# Mutating a minibinder against a GINS subunit domain-containing protein

The target was a GINS subunit domain-containing protein from Methanosarcinaceae.

Target sequence: MLNTDRTELKNKLREERNPSINKISSDFYKRVQDYIIELENEIKNINNPRSVESKMLEDELESAIIDVENIFIYRIKKITTYARSHAFSKNPSKNDLDKLLPEERKVYDSILSAIHTSHKELIEPIINPEIRDKSSNQTENTDTESSEPEHPIEEVEDSQETTATPSNSDTEKSRKSEIDKNESKTSSNSKNDINEEYVVVRALKDIPTFKAVDNRNYKLNSEDVVVLPAPNANGLVKRNAAQLIKIN

Starting binder: SDMEEQLEWMEYGLEVYEEHLDKMDDKLEEMRGKNSEEYKEEERKVDDFFDFALDRLVEFLKLLEEYNS

Predicted structure:
């Protein structure tokens, strides 16, 4: 029982790290709750809380809580991203929304509604003269709000910088001209979230701009020789769009 | 058409992203339970790449809707 529930939880987390929206059983969170309660009861019934058995159960409990929270968070990321995109789409696809729990659908609907309300309040008066004309007619005394002798008691607002940077700023901001750019040719750096390594390919056809796993854009013309992240290069080779030309 | 070709290339990119995420998940699981900074940094990389892949999926779906409309 418990071993199966832990395995299910791990498998679901891995499934949810796929960007696609996946269905989830309506009782999933309830089953996780029951599993957590069972673990808590087993820990409570152990006579020696410093035993290896107690520590193993406590580690399992902590992992289960972390995993279910992560499952929820990954699903929320998908939901909020879909809602943001759909808020400005003319014909948003509804195909994936059936895979959400009712509680998750409420999140989606709430976000969509909030964005539309904000757009109506902030943007429509800017772009729709009819709305501006209505608002103007309702507050016709706006013309004379100037009034009163508003003395210059306006609080100074940005009166800060008389001493902004005394003479310490000696840095000539030449960061670009350092080695940063020219000599570090191949920083196989984790900054781009690179996968394994880069390989050289020859393009077999014109390939329009695509974004690779390193978050960089590439555009290839037929016969170009370029260096690509291995996952992207292998994908192009599978599709007969490129050919590896460096052999180990 | 240009839009059909763009959709085809975006779909192939999504397959690449999914495979890459699977590799990152494998690495993260091998590090699970280990102390540290290294696990947290790898988890951060997985989270960042997931966000990247999700954005790419949503862009594809939006273009697909335009193509089918």
């Amino acid at each position: 029982m418990l071993n199966t529930d832990r395995t299910e939880l791990k498998n679901k987390l891995r499934e949810e790290r796929n960007p696609s929206i996946n269905k989830i059983s309506s009782d999933f969170y309830k089953r996780v709750q029951d599993y957590i309660i069972e673990l808590e009861n087993e820990i409570k019934n152990i006579n020696n809380p410093r035993s290896v058995e107690s520590k193993m159960l406590e580690d399992e409990l902590e992992s289960a809580i972390i995993d279910v929270e992560n499952i929820f968070i990954y699903r929320i990321k998908k939901i909020t991203t879909y809602a943001r995109s759909h808020a400005f789409s003319k014909n948003p696809s509804k195909n994936d929304l059936d895979k959400l729990l009712p509680e998750e659908r409420k999140v989606y609907d709430s976000i969509l509604s909030a964005i539309h309300t904000s757009h109506k309040e902030l943007i429509e008066p800017i772009i729709n003269p009819e709305i501006r004309d209505k608002s103007s007619n309702q507050t016709e005394n706006t013309d004379t709000e100037s009034s009163e002798p508003e003395h210059p008691i306006e609080e100074v607002e940005d009166s800060q910088e008389t001493t902004a940077t005394p003479s310490n700023s000696d840095t000539e901001k030449s960061r670009k001209s350092e080695i940063d750019k020219n000599e570090s040719k191949t920083s196989s750096n984790s900054k781009n979230d690179i996968n394994e390594e880069y390989v050289v390919v020859r393009a077999l056809k014109d390939i329009p701009t695509f974004k690779a796993v390193d978050n960089r854009n590439y555009k290839l013309n037929s016969e170009d020789v370029v260096v690509l992240p291995a996952p992207n290069a292998n994908g192009l080779v599978k599709r007969n769009a490129a050919q590896l030309i460096k052999i180990n | 058409s240009d839009m059909e070709e763009q959709l085809e290339w975006m779909e192939y990119g999504l397959e690449v992203y999914e495979e890459h995420l699977d590799k990152m998940d494998d690495k993260l699981e091998e590090m699970r339970g280990k102390n540290s900074e290294e696990y947290k940094e790898e988890e951060r990389k997985v989270d960042d790449f997931f966000d990247f892949a999700l954005d790419r999926l949503v862009e594809f779906l939006k273009l697909l809707e335009e193509y089918n409309s």

All structures and binding effects here were model predictions, and experiments might show something different.

## Along the binder's two helices

In silico, the affinity of the Leu54→Tyr mutant fell far below that of the incumbent, the best design so far and at this point the starting binder. In helix 2, leucine had nestled against the target's Pro19, Lys77, Lys78 and Thr81. Tyrosine lost Lys77, the pose shifted, and hydrogen bonds from helix 1 to the target's Asn18 and Arg14 disappeared. The ring was probably too bulky for this site.

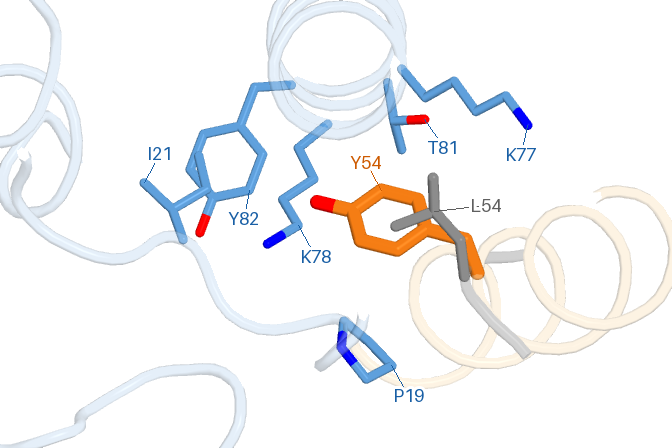
Leu54→Tyr near Pro19, Lys77, Lys78 and Thr81, with the old side chain gray, the new one orange and target residues blue. The close-ups each come from a single predicted structure, whose polar contacts are dashed; a bond that most other predictions lack is treated as absent in the text.

Making Asp25→Ser in helix 1 raised predicted binding, and this mutant became the incumbent. Aspartate had formed a salt bridge with the target's Arg17, whereas serine only grazed Arg14 and Arg17. The binder's Asp22 also lost its backbone hydrogen bond to Arg14, so the contacts did not explain the gain.

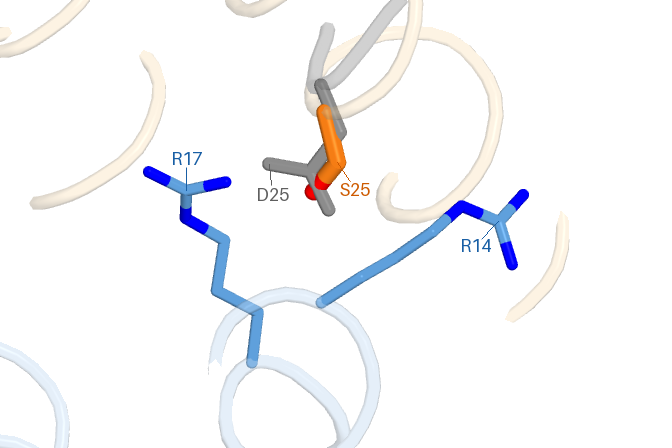
Asp25→Ser beside the target's Arg14 and Arg17.

With His20→Arg in helix 1, computed binding came out about equal to the incumbent's. Arginine exchanged histidine's contact with the target's Val213 for a salt bridge to Glu196. Meanwhile the binder's Tyr12 and Val16 lost contact with the target's Asn232, which may have offset the new charge pair. Histidine stayed.

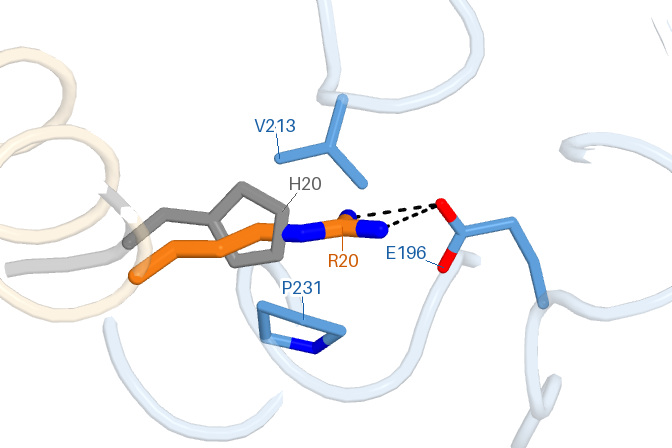
His20→Arg near the target's Glu196, Val213 and Pro231.

The modelled affinity of the Leu57→Glu mutant was on par with the incumbent's, and it was not kept. This helix 2 leucine had rested against Pro19 and Ser20 in a target loop. Glutamate gave up that packing but hydrogen-bonded to Ser20, apparently an even trade.

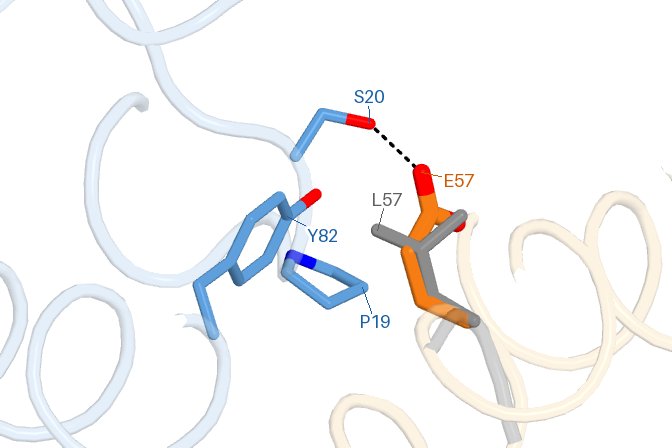
Leu57→Glu beside the target's Pro19, Ser20 and Tyr82.

Introducing Glu43→Ile in helix 2 sent predicted binding sharply down. Glutamate had only brushed the target's Asn70, yet the mutant could not be placed reliably on the target. So faint a contact did not account for the loss, and glutamate was retained.

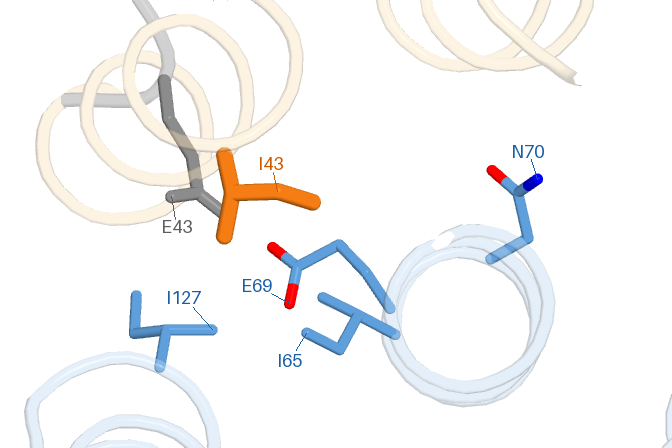
Glu43→Ile near the target's Ile65, Glu69, Asn70 and Ile127.

With His20→Lys, modelled binding roughly matched the incumbent's. Lysine formed a salt bridge with the target's Glu196 and, unlike arginine, preserved the Val213 contact. The binder's Tyr12 again lost its hydrogen bond to the target's Asn232 backbone, so neither positive side chain offered a net benefit.

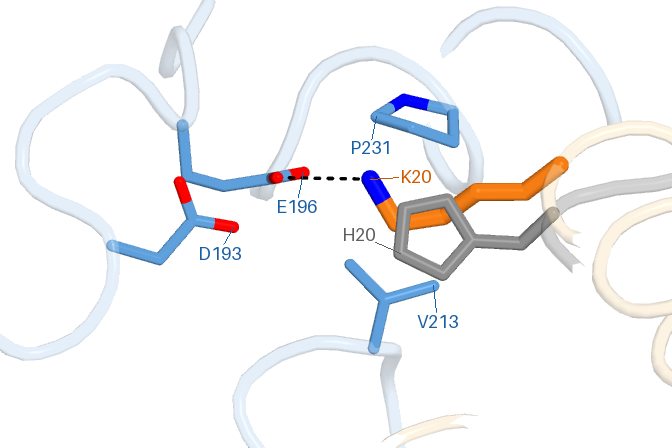
His20→Lys near the target's Asp193, Glu196, Val213 and Pro231.

In silico, the Phe50→Tyr mutant's affinity was level with the incumbent's. Both rings reached from helix 2 to the target's Arg17, Pro19, Tyr74, Lys77 and Lys78. The added hydroxyl hydrogen-bonded to the Tyr74 backbone, but the shared aromatic packing seemed to matter more. Phenylalanine remained.

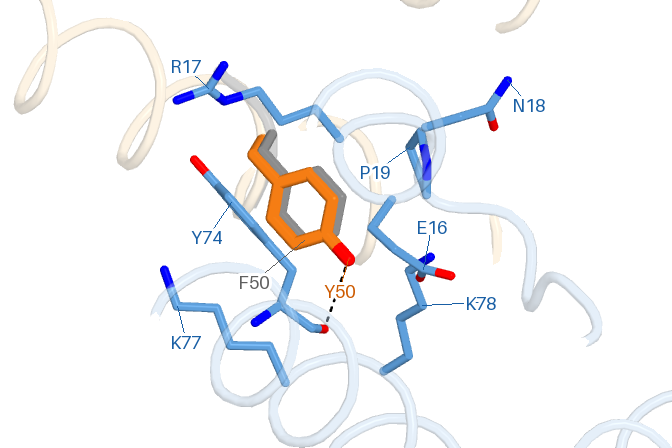
Phe50→Tyr among the target's Arg17, Pro19, Tyr74, Lys77 and Lys78.

When Leu57→Lys was made, predicted binding went up, giving a new incumbent that also carried Ser25. Lysine kept leucine's packing against the target's Pro19 and Ser20 and added a hydrogen bond to Ser20. Its long carbon chain and polar tip plausibly combined what leucine and glutamate had each supplied alone. Nearby, the binder's Glu18 lost a hydrogen bond to the target's Asn18 and settled against Pro19.

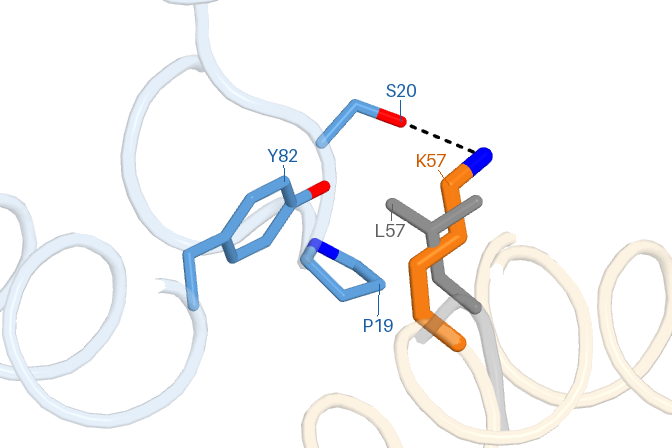
Leu57→Lys beside the target's Pro19, Ser20 and Tyr82.

## The N-terminal region and the interface margins

With Asp2→Glu, computed binding was about the same as the incumbent's. Neither acid made lasting contact with the target from the binder's N-terminal loop, so the extra length had little to act on. The mutation was dropped.

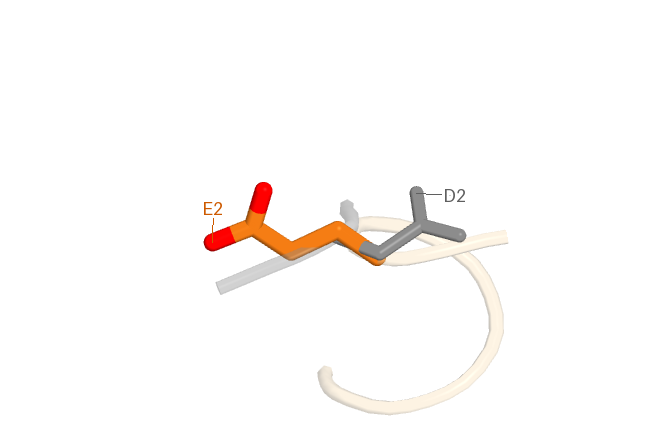
Asp2→Glu, with no target residue close enough to be drawn.

The Glu8→Ser mutant's predicted affinity was comparable to the incumbent's. Glutamate, early in helix 1, had no persistent partner, while serine hydrogen-bonded to the target's Arg239 through both side chain and backbone. Such bonds may do little more than replace bonds to water, and serine was not adopted.

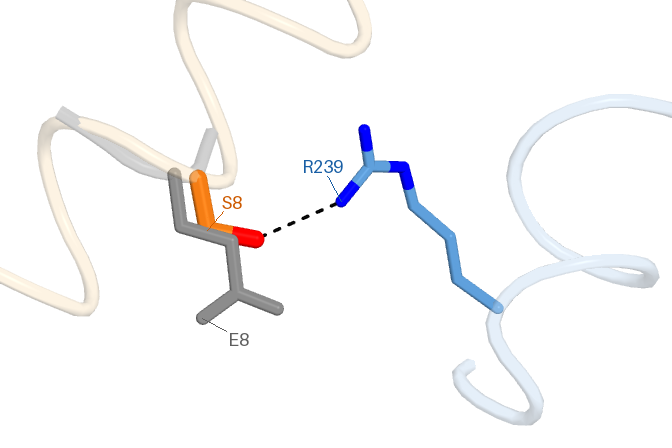
Glu8→Ser beside the target's Arg239.

Making Val46→Met in helix 2 left modelled binding where it was. Valine had lain just within reach of the target's Arg17 and Tyr74, and the longer methionine leaned against Arg17. Contact between two flexible side chains probably added little, and valine stayed.

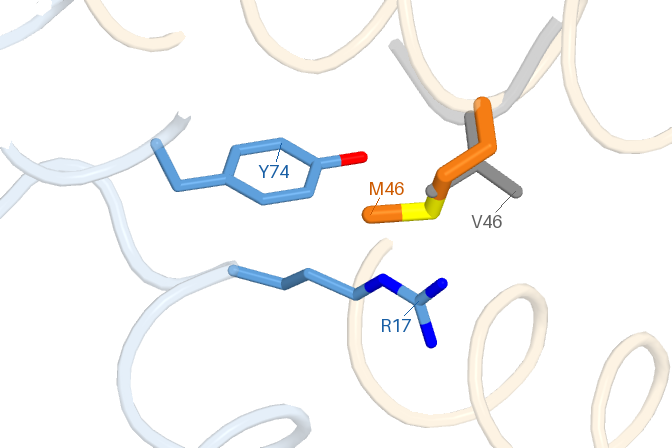
Val46→Met near the target's Arg17 and Tyr74.

With Leu28→Lys in helix 1, predicted binding came out far weaker than the incumbent's. Leucine had made only glancing contact with the target's Arg17, and the mutant yielded no trustworthy binding arrangement. A positive charge near the target's Lys10 and Arg17 might have been repelled, or leucine might have supported the binder's own fold. The mutation was discarded.

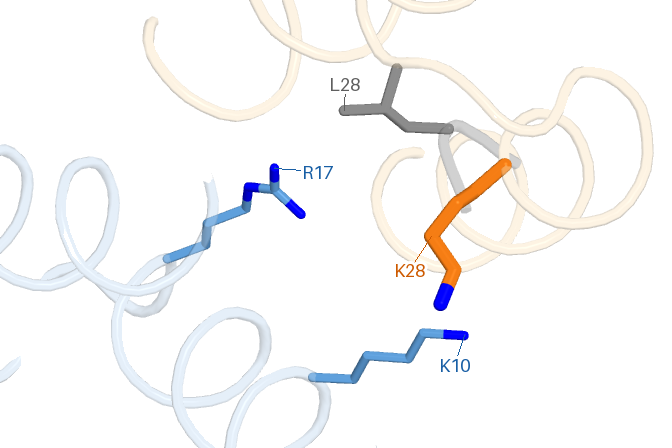
Leu28→Lys, superimposed on the incumbent's pose, near the target's Lys10 and Arg17.

In silico, the His20→Trp mutant was on par with the incumbent in affinity. Histidine by now lay against the target's Pro231, and the larger indole also reached Ile194 and Val213. Neither added bulk nor positive charge had changed the outcome, suggesting a tolerant position, and histidine was again retained.

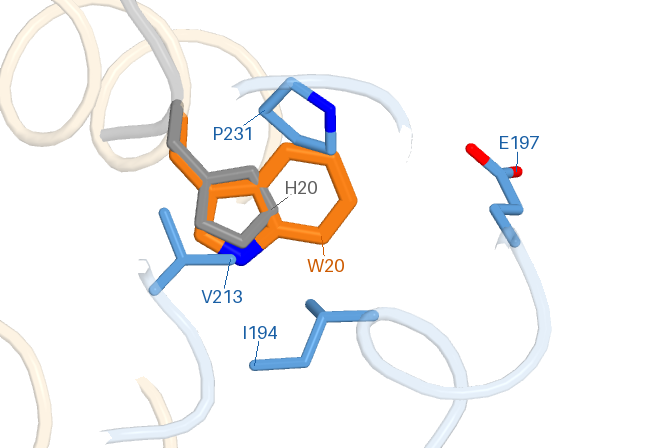
His20→Trp near the target's Ile194, Glu197, Val213 and Pro231.

Introducing Tyr12→Asp in helix 1 left predicted binding about unchanged. Tyrosine had covered the target's Phe210, Asn232, Gly235, Leu236 and Arg239 and hydrogen-bonded to the Asn232 backbone. Aspartate kept only Arg239, forming a salt bridge while the binder's Glu15 lost its own to that arginine. The contacts did not explain why so much packing was dispensable. Tyrosine stayed.

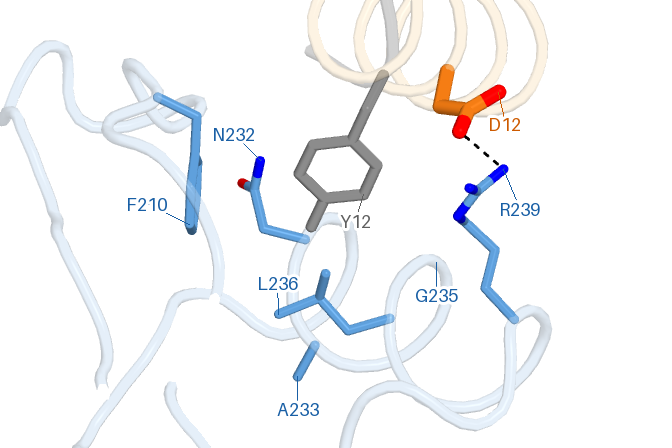
Tyr12→Asp near the target's Phe210, Asn232, Gly235, Leu236 and Arg239.

## The target's Lys211 strand and the ends of helix 1

With Phe52→Leu in helix 2, computed binding was about equal to the incumbent's. Phenylalanine had touched the target's Lys211 and Asn215, and leucine held only Asn215. The binder's Tyr17 moved its hydrogen bond from the target's Lys211 backbone to that of Ala212, a rearrangement that may have accommodated the smaller residue. Leucine was not carried forward.

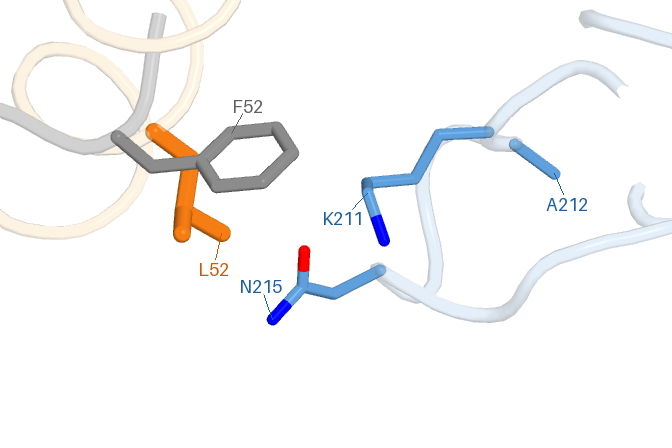
Phe52→Leu beside the target's Lys211, Ala212 and Asn215.

The Tyr17→Phe mutant's modelled affinity also matched the incumbent's. Removing this helix 1 hydroxyl eliminated the hydrogen bond to the target's Lys211 backbone, but the ring lay along Lys211, Ala212 and Val213. Nonpolar contact appeared sufficient here, though it gave no reason to replace tyrosine.

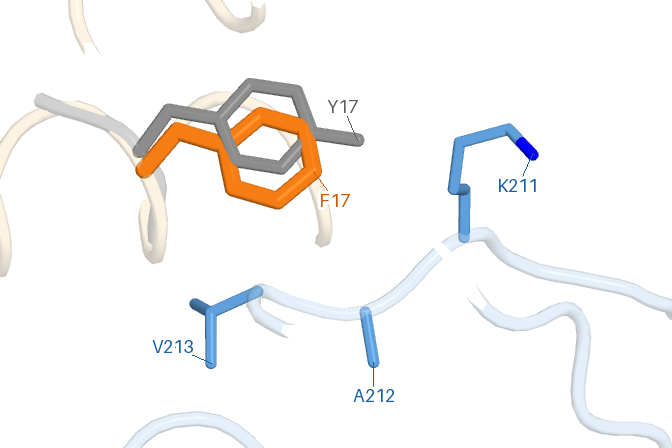
Tyr17→Phe against the target's Lys211, Ala212 and Val213.

When Glu29→Val was made late in helix 1, predicted binding went down. Glutamate had lain against the target's Lys10 and formed a salt bridge with it. The short, uncharged valine found no stable partner, and the binder's Arg56 also lost contact with the target's Lys211. Losing the charge pair was a likely cause, and glutamate was kept.

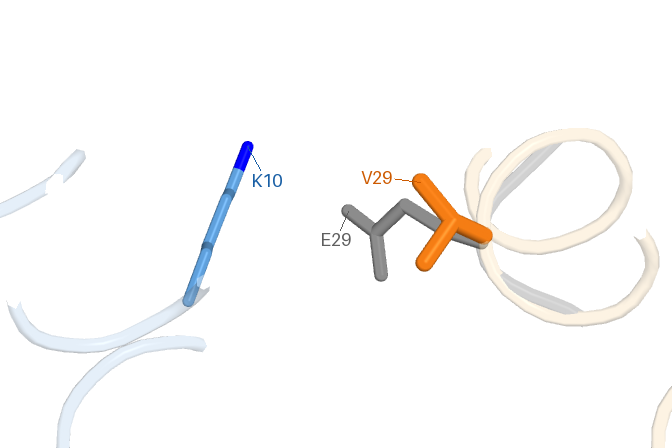
Glu29→Val beside the target's Lys10.

With Glu5→Val near the start of helix 1, expected binding came out level with the incumbent's. Glutamate had rested against the target's Pro208, which valine scarcely reached. That peripheral contact seemed to contribute little, and the incumbent stood.

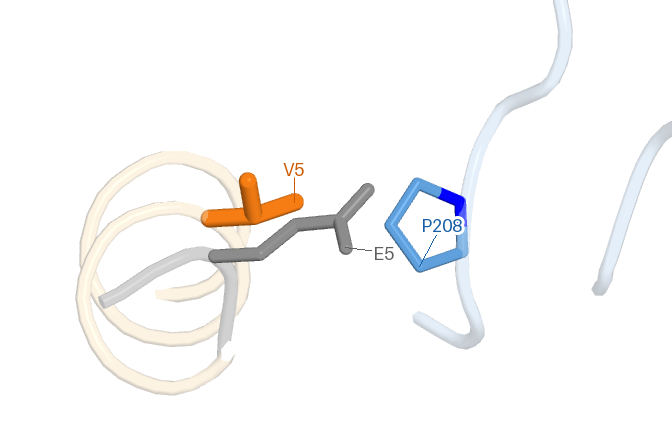
Glu5→Val beside the target's Pro208.

## What this target wants from a binder

The best design overall carried Asp25→Ser and Leu57→Lys. Its predicted binding was far better than the starting binder's, and its interface was modelled with confidence.

Final binder: SDMEEQLEWMEYGLEVYEEHLDKMSDKLEEMRGKNSEEYKEEERKVDDFFDFALDRKVEFLKLLEEYNS

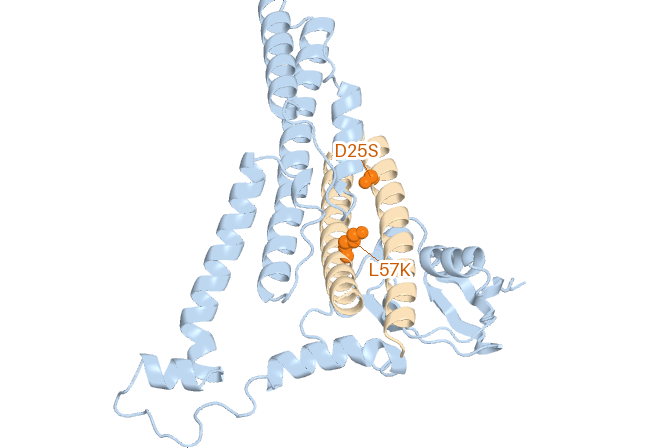
The final complex, with the target pale blue, the binder pale orange and the side chains that differ from the start as orange spheres.

The predictions favored a nonpolar center on helix 2, with an aromatic ring at binder position 50 and leucine at 54 against the target's Lys77 and Lys78. Beside the target's Pro19 and Ser20, position 57 did best with lysine, which could both pack and hydrogen-bond. On helix 1, they favored serine over aspartate at 25 and glutamate at 29, opposite the target's Lys10.

The binder's Trp9, Val16, Phe49, Val58 and Leu61 supplied further packing, while its Asp26, Asp51 and Asp55 paired with the target's Arg14, Lys77 and Arg84, though none of these was tested by mutation. Binder positions 2, 5, 8, 12, 17, 20, 46 and 52 tolerated the replacements tried, and extra contacts alone did not ensure a predicted gain.

The predictions argued against tyrosine at 54, valine at 29, lysine at 28 and isoleucine at 43. The last two showed that residues making very little contact with the target could still be costly to replace.